Interviewer: What chemical problem does this site pose?

Designer: The target, a DUF732 domain-containing protein from Actinomycetes, presents helices that mix aromatic and aliphatic side chains with charges of both signs. A nanobody has to cover greasy surface while accommodating those charges. The structures and binding effects discussed here may be plausible, but they are computed, not measured.

Interviewer: Here is the target: MLKFSAAFAGLALAATCFSPSAFAGESEYLARLDKAQVSHMSARDALSWGYLVCDKLRAGDSVPEVLTVLEDAGGFRRRHAGVIIGAAAYELCPDQYQNVMDWAHEQTHL

And the starting nanobody: QVQLQESGGGLVQAGGSLKLSCTASGLPFGSYSMGWFRQIARKKREFVASISWSDGKTNYLDSVKGRFIISRDDAKNTLYLQMNSLKPEDTAVYYCAAGRLDGPARNEELYSYWGQGTQVTVSS

This is the structural model for those sequences.
Amino acid sequence: MLKFSAAFAGLALAATCFSPSAFAGESEYLARLDKAQVSHMSARDALSWGYLVCDKLRAGDSVPEVLTVLEDAGGFRRRHAGVIIGAAAYELCPDQYQNVMDWAHEQTHL
Amino acid sequence: QVQLQESGGGLVQAGGSLKLSCTASGLPFGSYSMGWFRQIARKKREFVASISWSDGKTNYLDSVKGRFIISRDDAKNTLYLQMNSLKPEDTAVYYCAAGRLDGPARNEELYSYWGQGTQVTVSS
């Protein structure tokens, strides 16, 4: 049983808006991290991690690879790493959101 | 699409110098920290040098410090590595890398875009 699958599924439930602007999404991304109590980072650092997620997904890295980077290099707990990935995909790089959600759904069937 | 292209590699005698270049396209270069990594045959890729985007702070692998100089020209979207006092141990494929975190990171996992590499061969 993969513990982080539930965190991803919970974060991705509200994927009903497909008209986001990447520029308008930065404050929404930060708000999502605040609600989930993701670490005491500056806004600049939090956005940098979100854009790192976007860059890696666009470069073809899998969601588990990005999770590992956040956990190992970023020091985030798995739940918080999942929040960052979900929030970044929804608010900063919506072109990647379906890929993240498809992966999350696959985890619930394993 | 994002592309990083290295150039300037080649064959050089021990004690010699080379200057590597890496030209970036498809990304806002001034918002990316940049790094050089190298792959010695059959070994794990290792950090060589990095430079942050906000303030130009640098880091170096201890064995190259004082011999290698990393620099960037944001107007030309180009990263450089001046390599002096080259040793046979510096023989490797050199890769350019780009990442959004500010800071001269050593950890390759923090870089998201990579070049194809350029061969540097230092003969004894």

Numbering is sequential along each chain, and edits always refer to the nanobody. With this as the baseline, what does W53S/R100I/S112A do?

Designer: The predicted effect is strongly negative. In the baseline, CDR2's W53 grazes target R44, while in CDR3, R100 rests on target Y51 and S112 on target D55 and K56. The mutant has no reliable pose, so no single edit can be blamed.

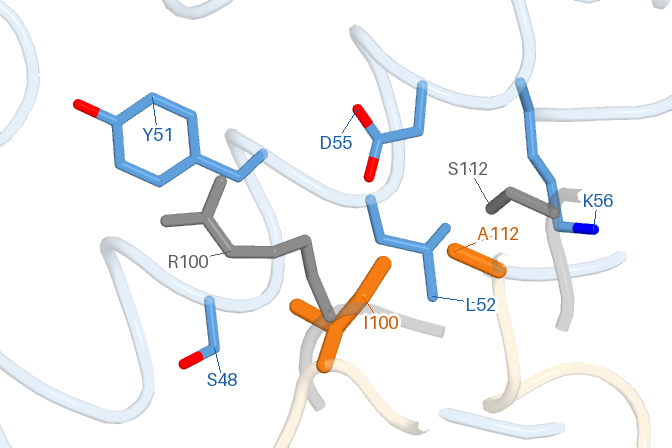
R100I/S112A near target Y51, L52, D55 and K56, with old side chains gray, new ones orange and target residues blue. Here and below, any dashes link polar atoms that lie close in one sampled model; some don't hold up in repeat predictions, and the text doesn't count them.

Interviewer: And W53Q/S54D/L110Y?

Designer: That is predicted to diminish binding sharply, with no dependable pose. CDR2's S54 hydrogen-bonds to target R44, and CDR3's L110 lies against target W49 and A73. Aspartate might suit an arginine, but tyrosine may crowd the leucine's place.

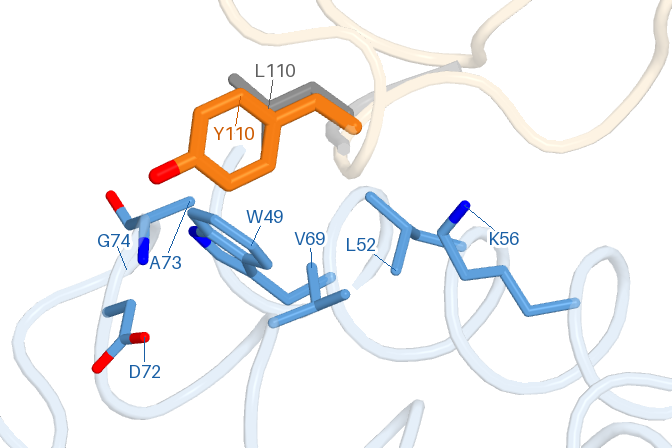
L110Y, laid onto the earlier pose, near target W49, L52 and A73.

Interviewer: What about G99T alone?

Designer: It is predicted to be helpful, and becomes the baseline. This CDR3 glycine has no steady contact, and threonine only brushes target L52. Meanwhile, binder E109 loses its packing on target V69, and binder S112 its packing on target K56. Contacts hardly explain the gain; perhaps the branched side chain steadies the loop.

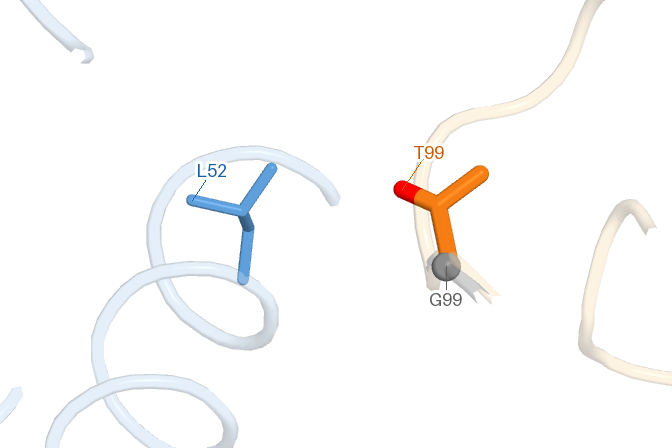
G99T beside target L52.

Interviewer: How does W53Q/S54Y/R100W/L110M fare?

Designer: The predicted effect is heavily negative. The edits replace both CDR2 residues that touch target R44, along with CDR3 side chains on target Y51, W49 and A73. The new aromatics may be too bulky, but without a trustworthy pose that is conjecture.

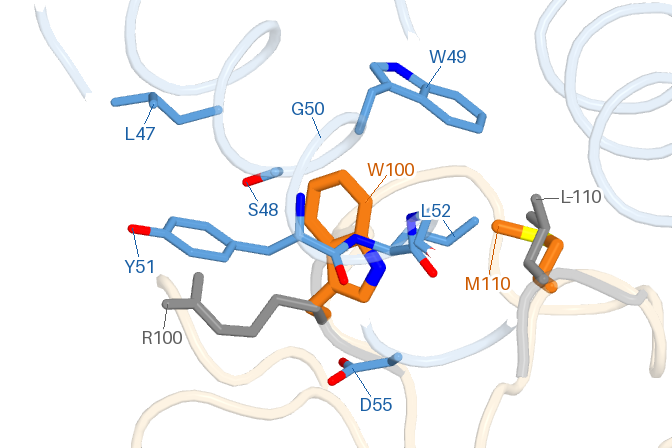
R100W/L110M, laid onto the earlier pose, near target W49, Y51 and L52.

Interviewer: What happens with R100I/G103I/S112A?

Designer: This mutant is predicted to be harmful. Yet I100 keeps target Y51 and adds L52, and A112 touches target K56 as well as D55. CDR3 position 103 makes no steady contact either way. The contacts don't account for the loss, though the loop may need glycine's flexibility there.

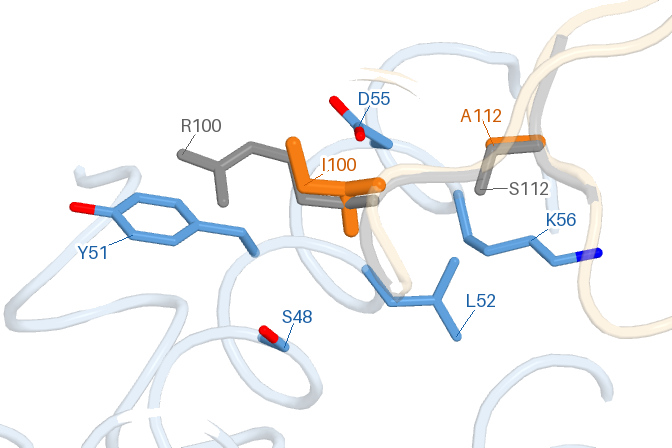
R100I/S112A near target Y51, L52, D55 and K56.

Interviewer: And Y32I/S54M/R100Y/L101R?

Designer: It is predicted to be very harmful, and no convincing pose emerges. CDR1's Y32 hydrogen-bonds to target D55, as binder S54 does to target R44, and neither replacement has a hydroxyl. CDR3's L101 nestles against target S48, W49 and L52, a largely nonpolar patch that probably suits arginine poorly.

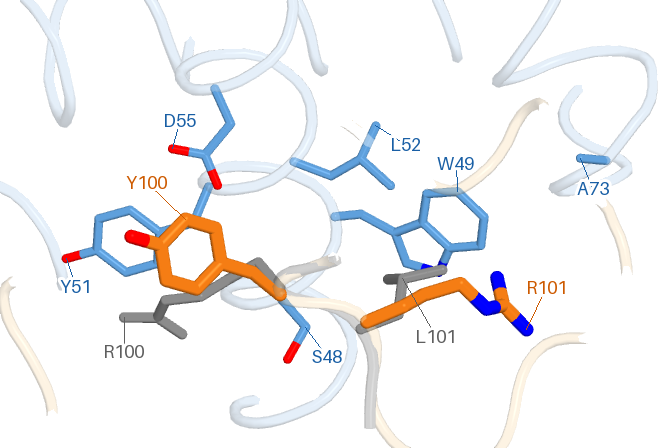
R100Y/L101R, laid onto the earlier pose, near target S48, W49, Y51 and L52.

Interviewer: What does G30S/R100I/E109A/S112A do?

Designer: It is predicted to boost binding, so all four edits carry forward. I100 again spans target Y51 and L52, and A112 touches target D55 and K56. CDR1 position 30 stays out of contact. A109 keeps the backbone hydrogen bond to target K56 while shedding a negative charge that, in the starting design, sits near target D72. That relief may help, although no edit is isolated. The opposite result for the previous R100I/S112A mutant shows how much the accompanying edits matter.

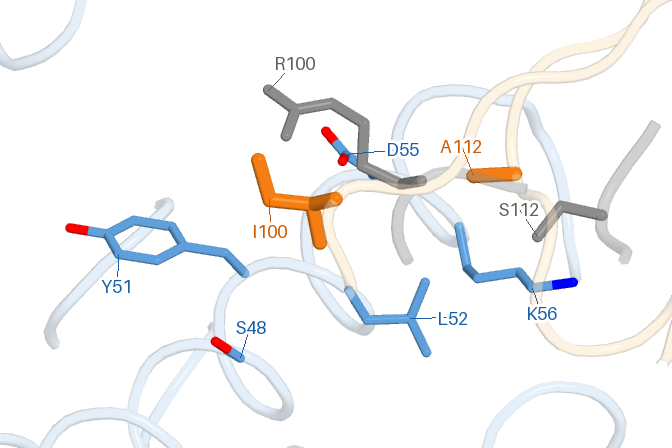
R100I/S112A with target S48, Y51, L52, D55 and K56.

Interviewer: How about Y32T/I100T/L101I/N107S?

Designer: The predicted effect is strongly negative. T100 gains hydrogen bonds to target S48 and L52 and still lies on Y51, while I101 keeps the leucine's partners. But T32 loses both the hydrogen bond and the packing with target D55, and CDR3's S107 loses a faint touch on target A73. The new polar contacts apparently don't compensate.

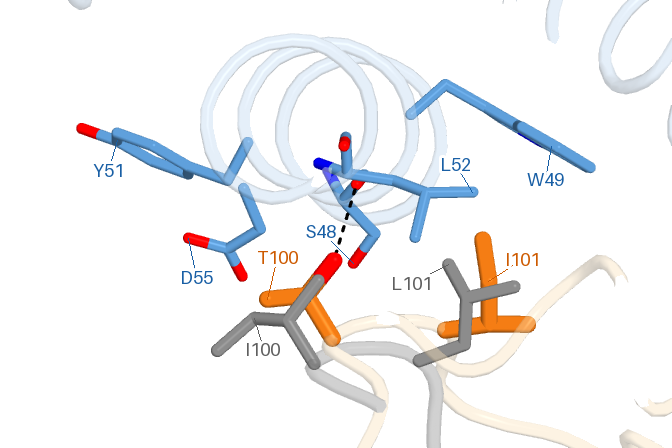
I100T/L101I near target S48, W49, Y51 and L52.

Interviewer: And D55E, at the nanobody's own position 55?

Designer: It is predicted to be harmless, with no real gain, so the baseline stays. This CDR2 residue has no steady target contact before or after, and it keeps its charge.

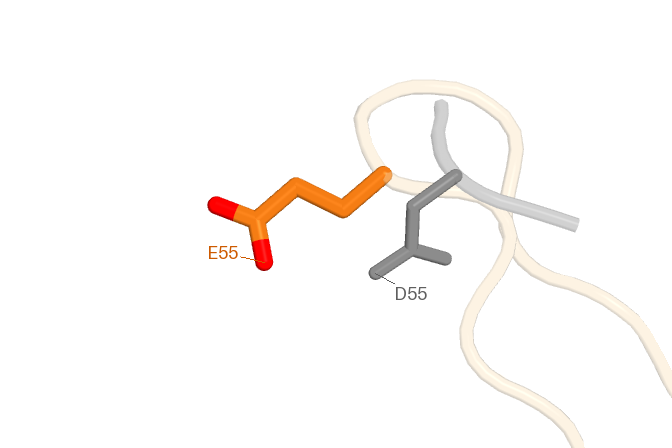
The binder's D55E, with no target residue close enough to draw.

Interviewer: What comes of Y32F/T99S/Y111Q/Y113L?

Designer: These edits are predicted to diminish binding greatly, leaving no credible pose. Y32 and CDR3's Y113 both hydrogen-bond to target D55, and the replacements lack their hydroxyls, a plausible cause. Binder Y111 bonds to target K56 through backbone and T99 only skims target L52, so those edits are harder to interpret.

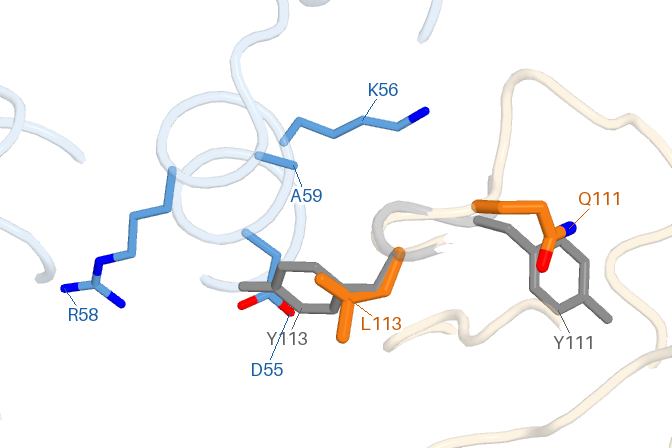
Y111Q/Y113L, laid onto the earlier pose, near target D55, K56 and A59.

Interviewer: And P28G/T99K/I100L/Y113W?

Designer: The predicted effect is severely negative, with the pose unresolved. CDR1's P28 has no steady contact, though glycine could loosen its loop. Lysine brings charge near target L52, leucine reshapes the side chain on target Y51, and tryptophan removes a hydroxyl beside target D55. Any of these might contribute.

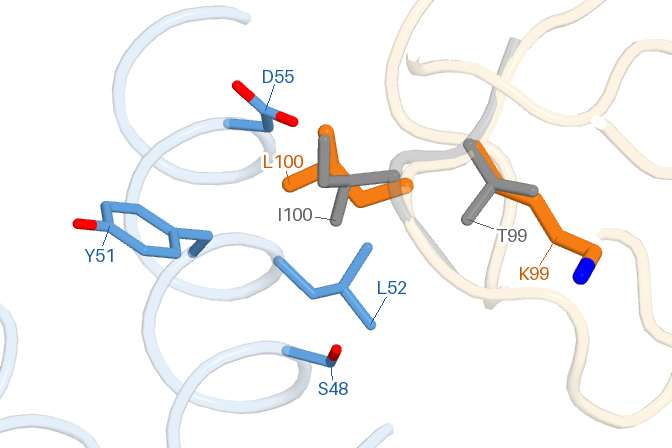
T99K/I100L, laid onto the earlier pose, near target Y51, L52 and D55.

Interviewer: What about Y32Q/I100Y/L110P?

Designer: That is predicted to be highly harmful, and its placement is uncertain. It removes the ring on target D55 and the aliphatic side chains fitted to target Y51, L52, W49 and A73. Proline could also distort the CDR3 backbone.

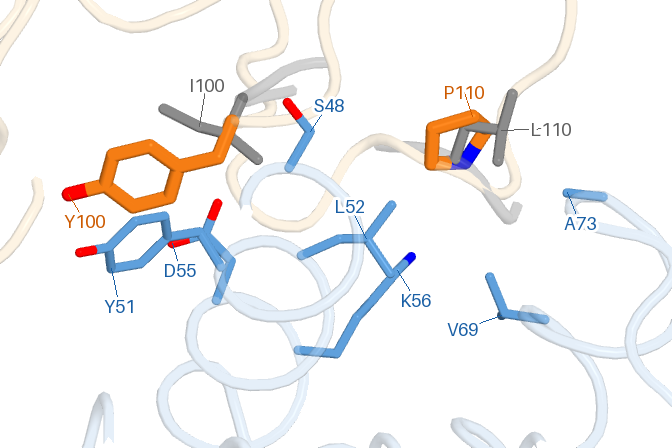
I100Y/L110P near target Y51, L52, V69 and A73.

Interviewer: How does W53S/P104S/A109R turn out?

Designer: The predicted effect is positive, and this becomes the baseline. R109 retains the backbone hydrogen bond to target K56 and adds a hydrogen bond to T68, packing on V69 and a salt bridge with D72. Arginine's long stem and charged tip suit those neighbors, making it the likeliest contributor, though it isn't tested alone. S53 gives up a light touch on target R44, and CDR3 position 104 has no steady contact either way. All three edits of the first mutant are now present, so their effect seems to depend on context.

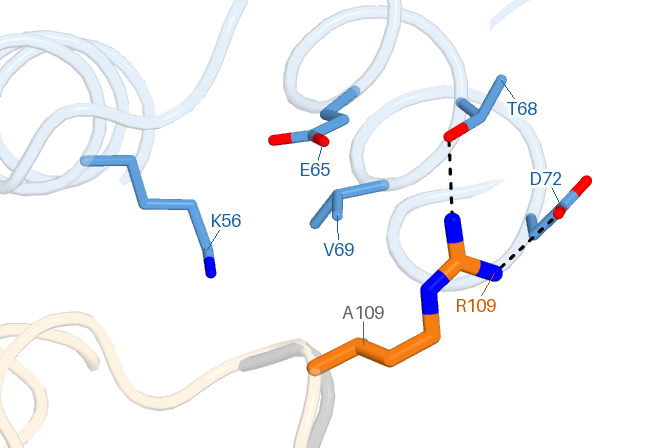
A109R near target K56, T68, V69 and D72.

Interviewer: And L101S/R109K/L110V?

Designer: This is predicted to diminish binding. S101 merely grazes target S48 and L52 and loses W49. V110 leaves target W49 and A73 for L52. K109 keeps the charge, but only the backbone bond to target K56 survives, suggesting that arginine's reach and shape matter too.

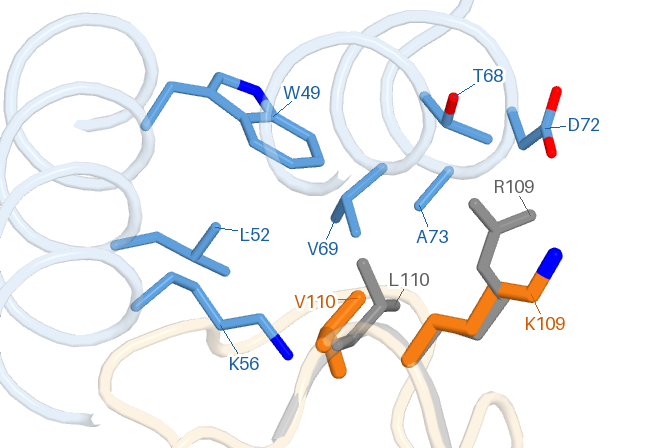
R109K/L110V near target W49, L52, T68, V69, D72 and A73.

Interviewer: What does S54Q/R109G/A112W do?

Designer: It is predicted to be very harmful, with no reliable pose. S54 by now only brushes target R44. Glycine removes the side chain reaching target T68, V69 and D72, and tryptophan puts a large ring where alanine meets target D55 and K56.

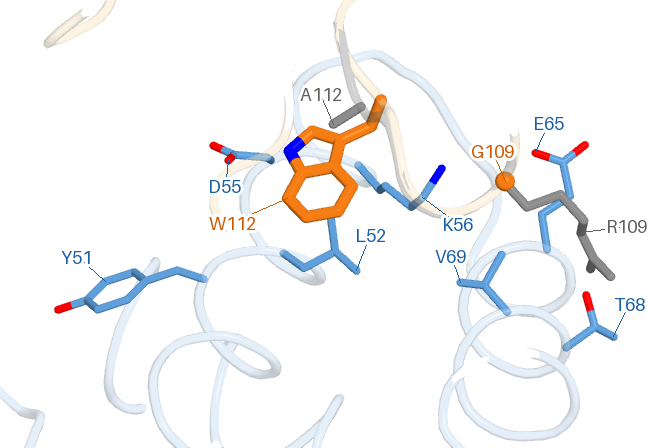
R109G/A112W, laid onto the earlier pose, near target D55, K56, T68 and V69.

Interviewer: And A112H by itself?

Designer: Its predicted effect is strongly negative. This single edit is enough to leave the pose uncertain. Alanine sits against target D55 and K56, as serine does in the starting design, so I infer there is little room for a ring.

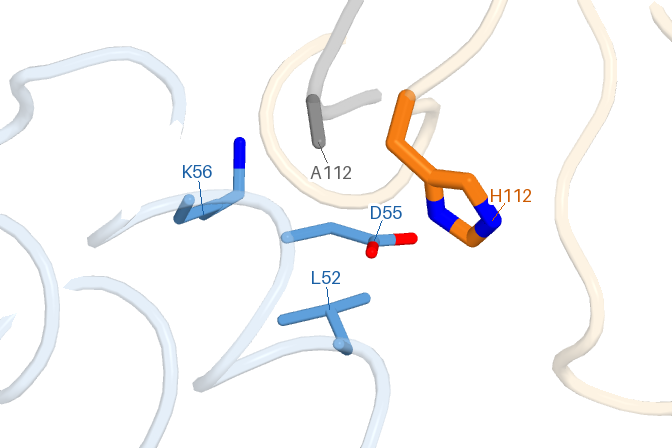
A112H near target L52, D55 and K56.

Interviewer: How about L101Q/N107M/A112F?

Designer: It is predicted to diminish binding steeply, again without a dependable pose. Phenylalanine fits the suspected crowding at binder position 112. However, glutamine also puts a polar group in the leucine's place by target W49 and L52, and methionine alters a slight contact with target A73.

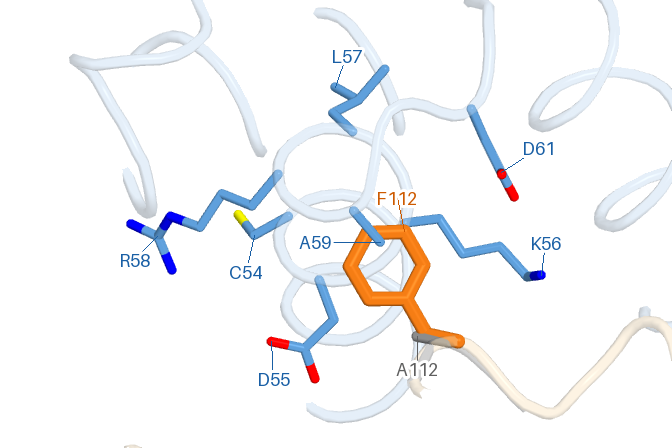
A112F, laid onto the earlier pose, near target D55, K56 and A59.

Interviewer: And I100L/R109I/L110V?

Designer: The predicted effect is sharply negative, and the pose is unresolved. Isoleucine cannot form the salt bridge with target D72, valine shortens the side chain on target W49 and A73, and leucine changes the branching against target Y51 and L52. Hydrophobicity alone seems insufficient.

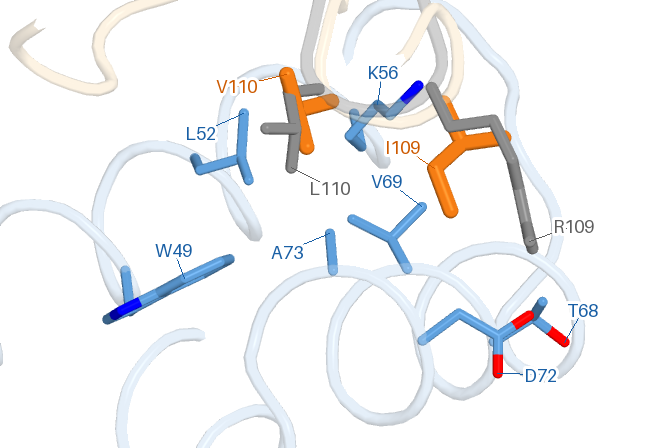
R109I/L110V near target W49, V69, D72 and A73.

Interviewer: Which design comes out best overall?

Designer: The one carrying G30S/W53S/G99T/R100I/P104S/E109R/S112A relative to the start. It is predicted to bind far better, with a confidently modelled interface.

Its sequence is: QVQLQESGGGLVQAGGSLKLSCTASGLPFSSYSMGWFRQIARKKREFVASISSSDGKTNYLDSVKGRFIISRDDAKNTLYLQMNSLKPEDTAVYYCAATILDGSARNERLYAYWGQGTQVTVSS

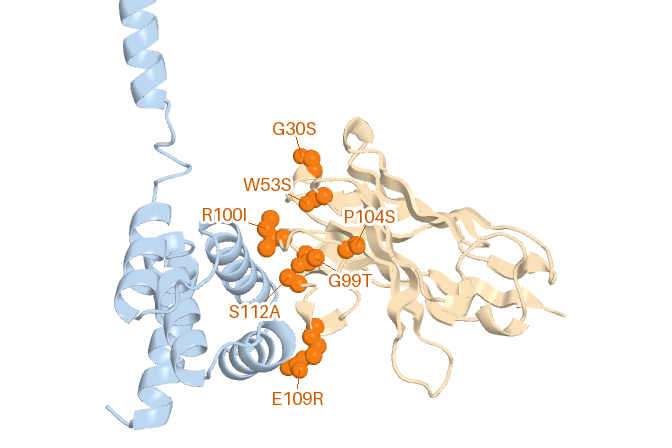
The final complex, with the target pale blue, the binder pale orange and side chains that differ from the start as orange spheres.

Interviewer: So what does this target want from a binder?

Designer: The predictions favor an interface carried mostly by CDR3, with aliphatic I100, L101 and L110 covering target Y51, L52, W49 and A73. Around them, binder Y32 and Y113 hydrogen-bond to target D55, binder D102 pairs with target R44, and binder R109 reaches target T68, V69 and D72. Binder positions 109 and 111 also hold target K56 through backbone hydrogen bonds. Threonine is favored over glycine at binder position 99, and a small residue at 112.

The predictions argue against rings at 112, losing the tyrosine hydroxyls, and shrinking the leucines or making them polar. Only the edits G99T, D55E and A112H are tested alone, so the remaining preferences are inferences from combined edits and modelled contacts.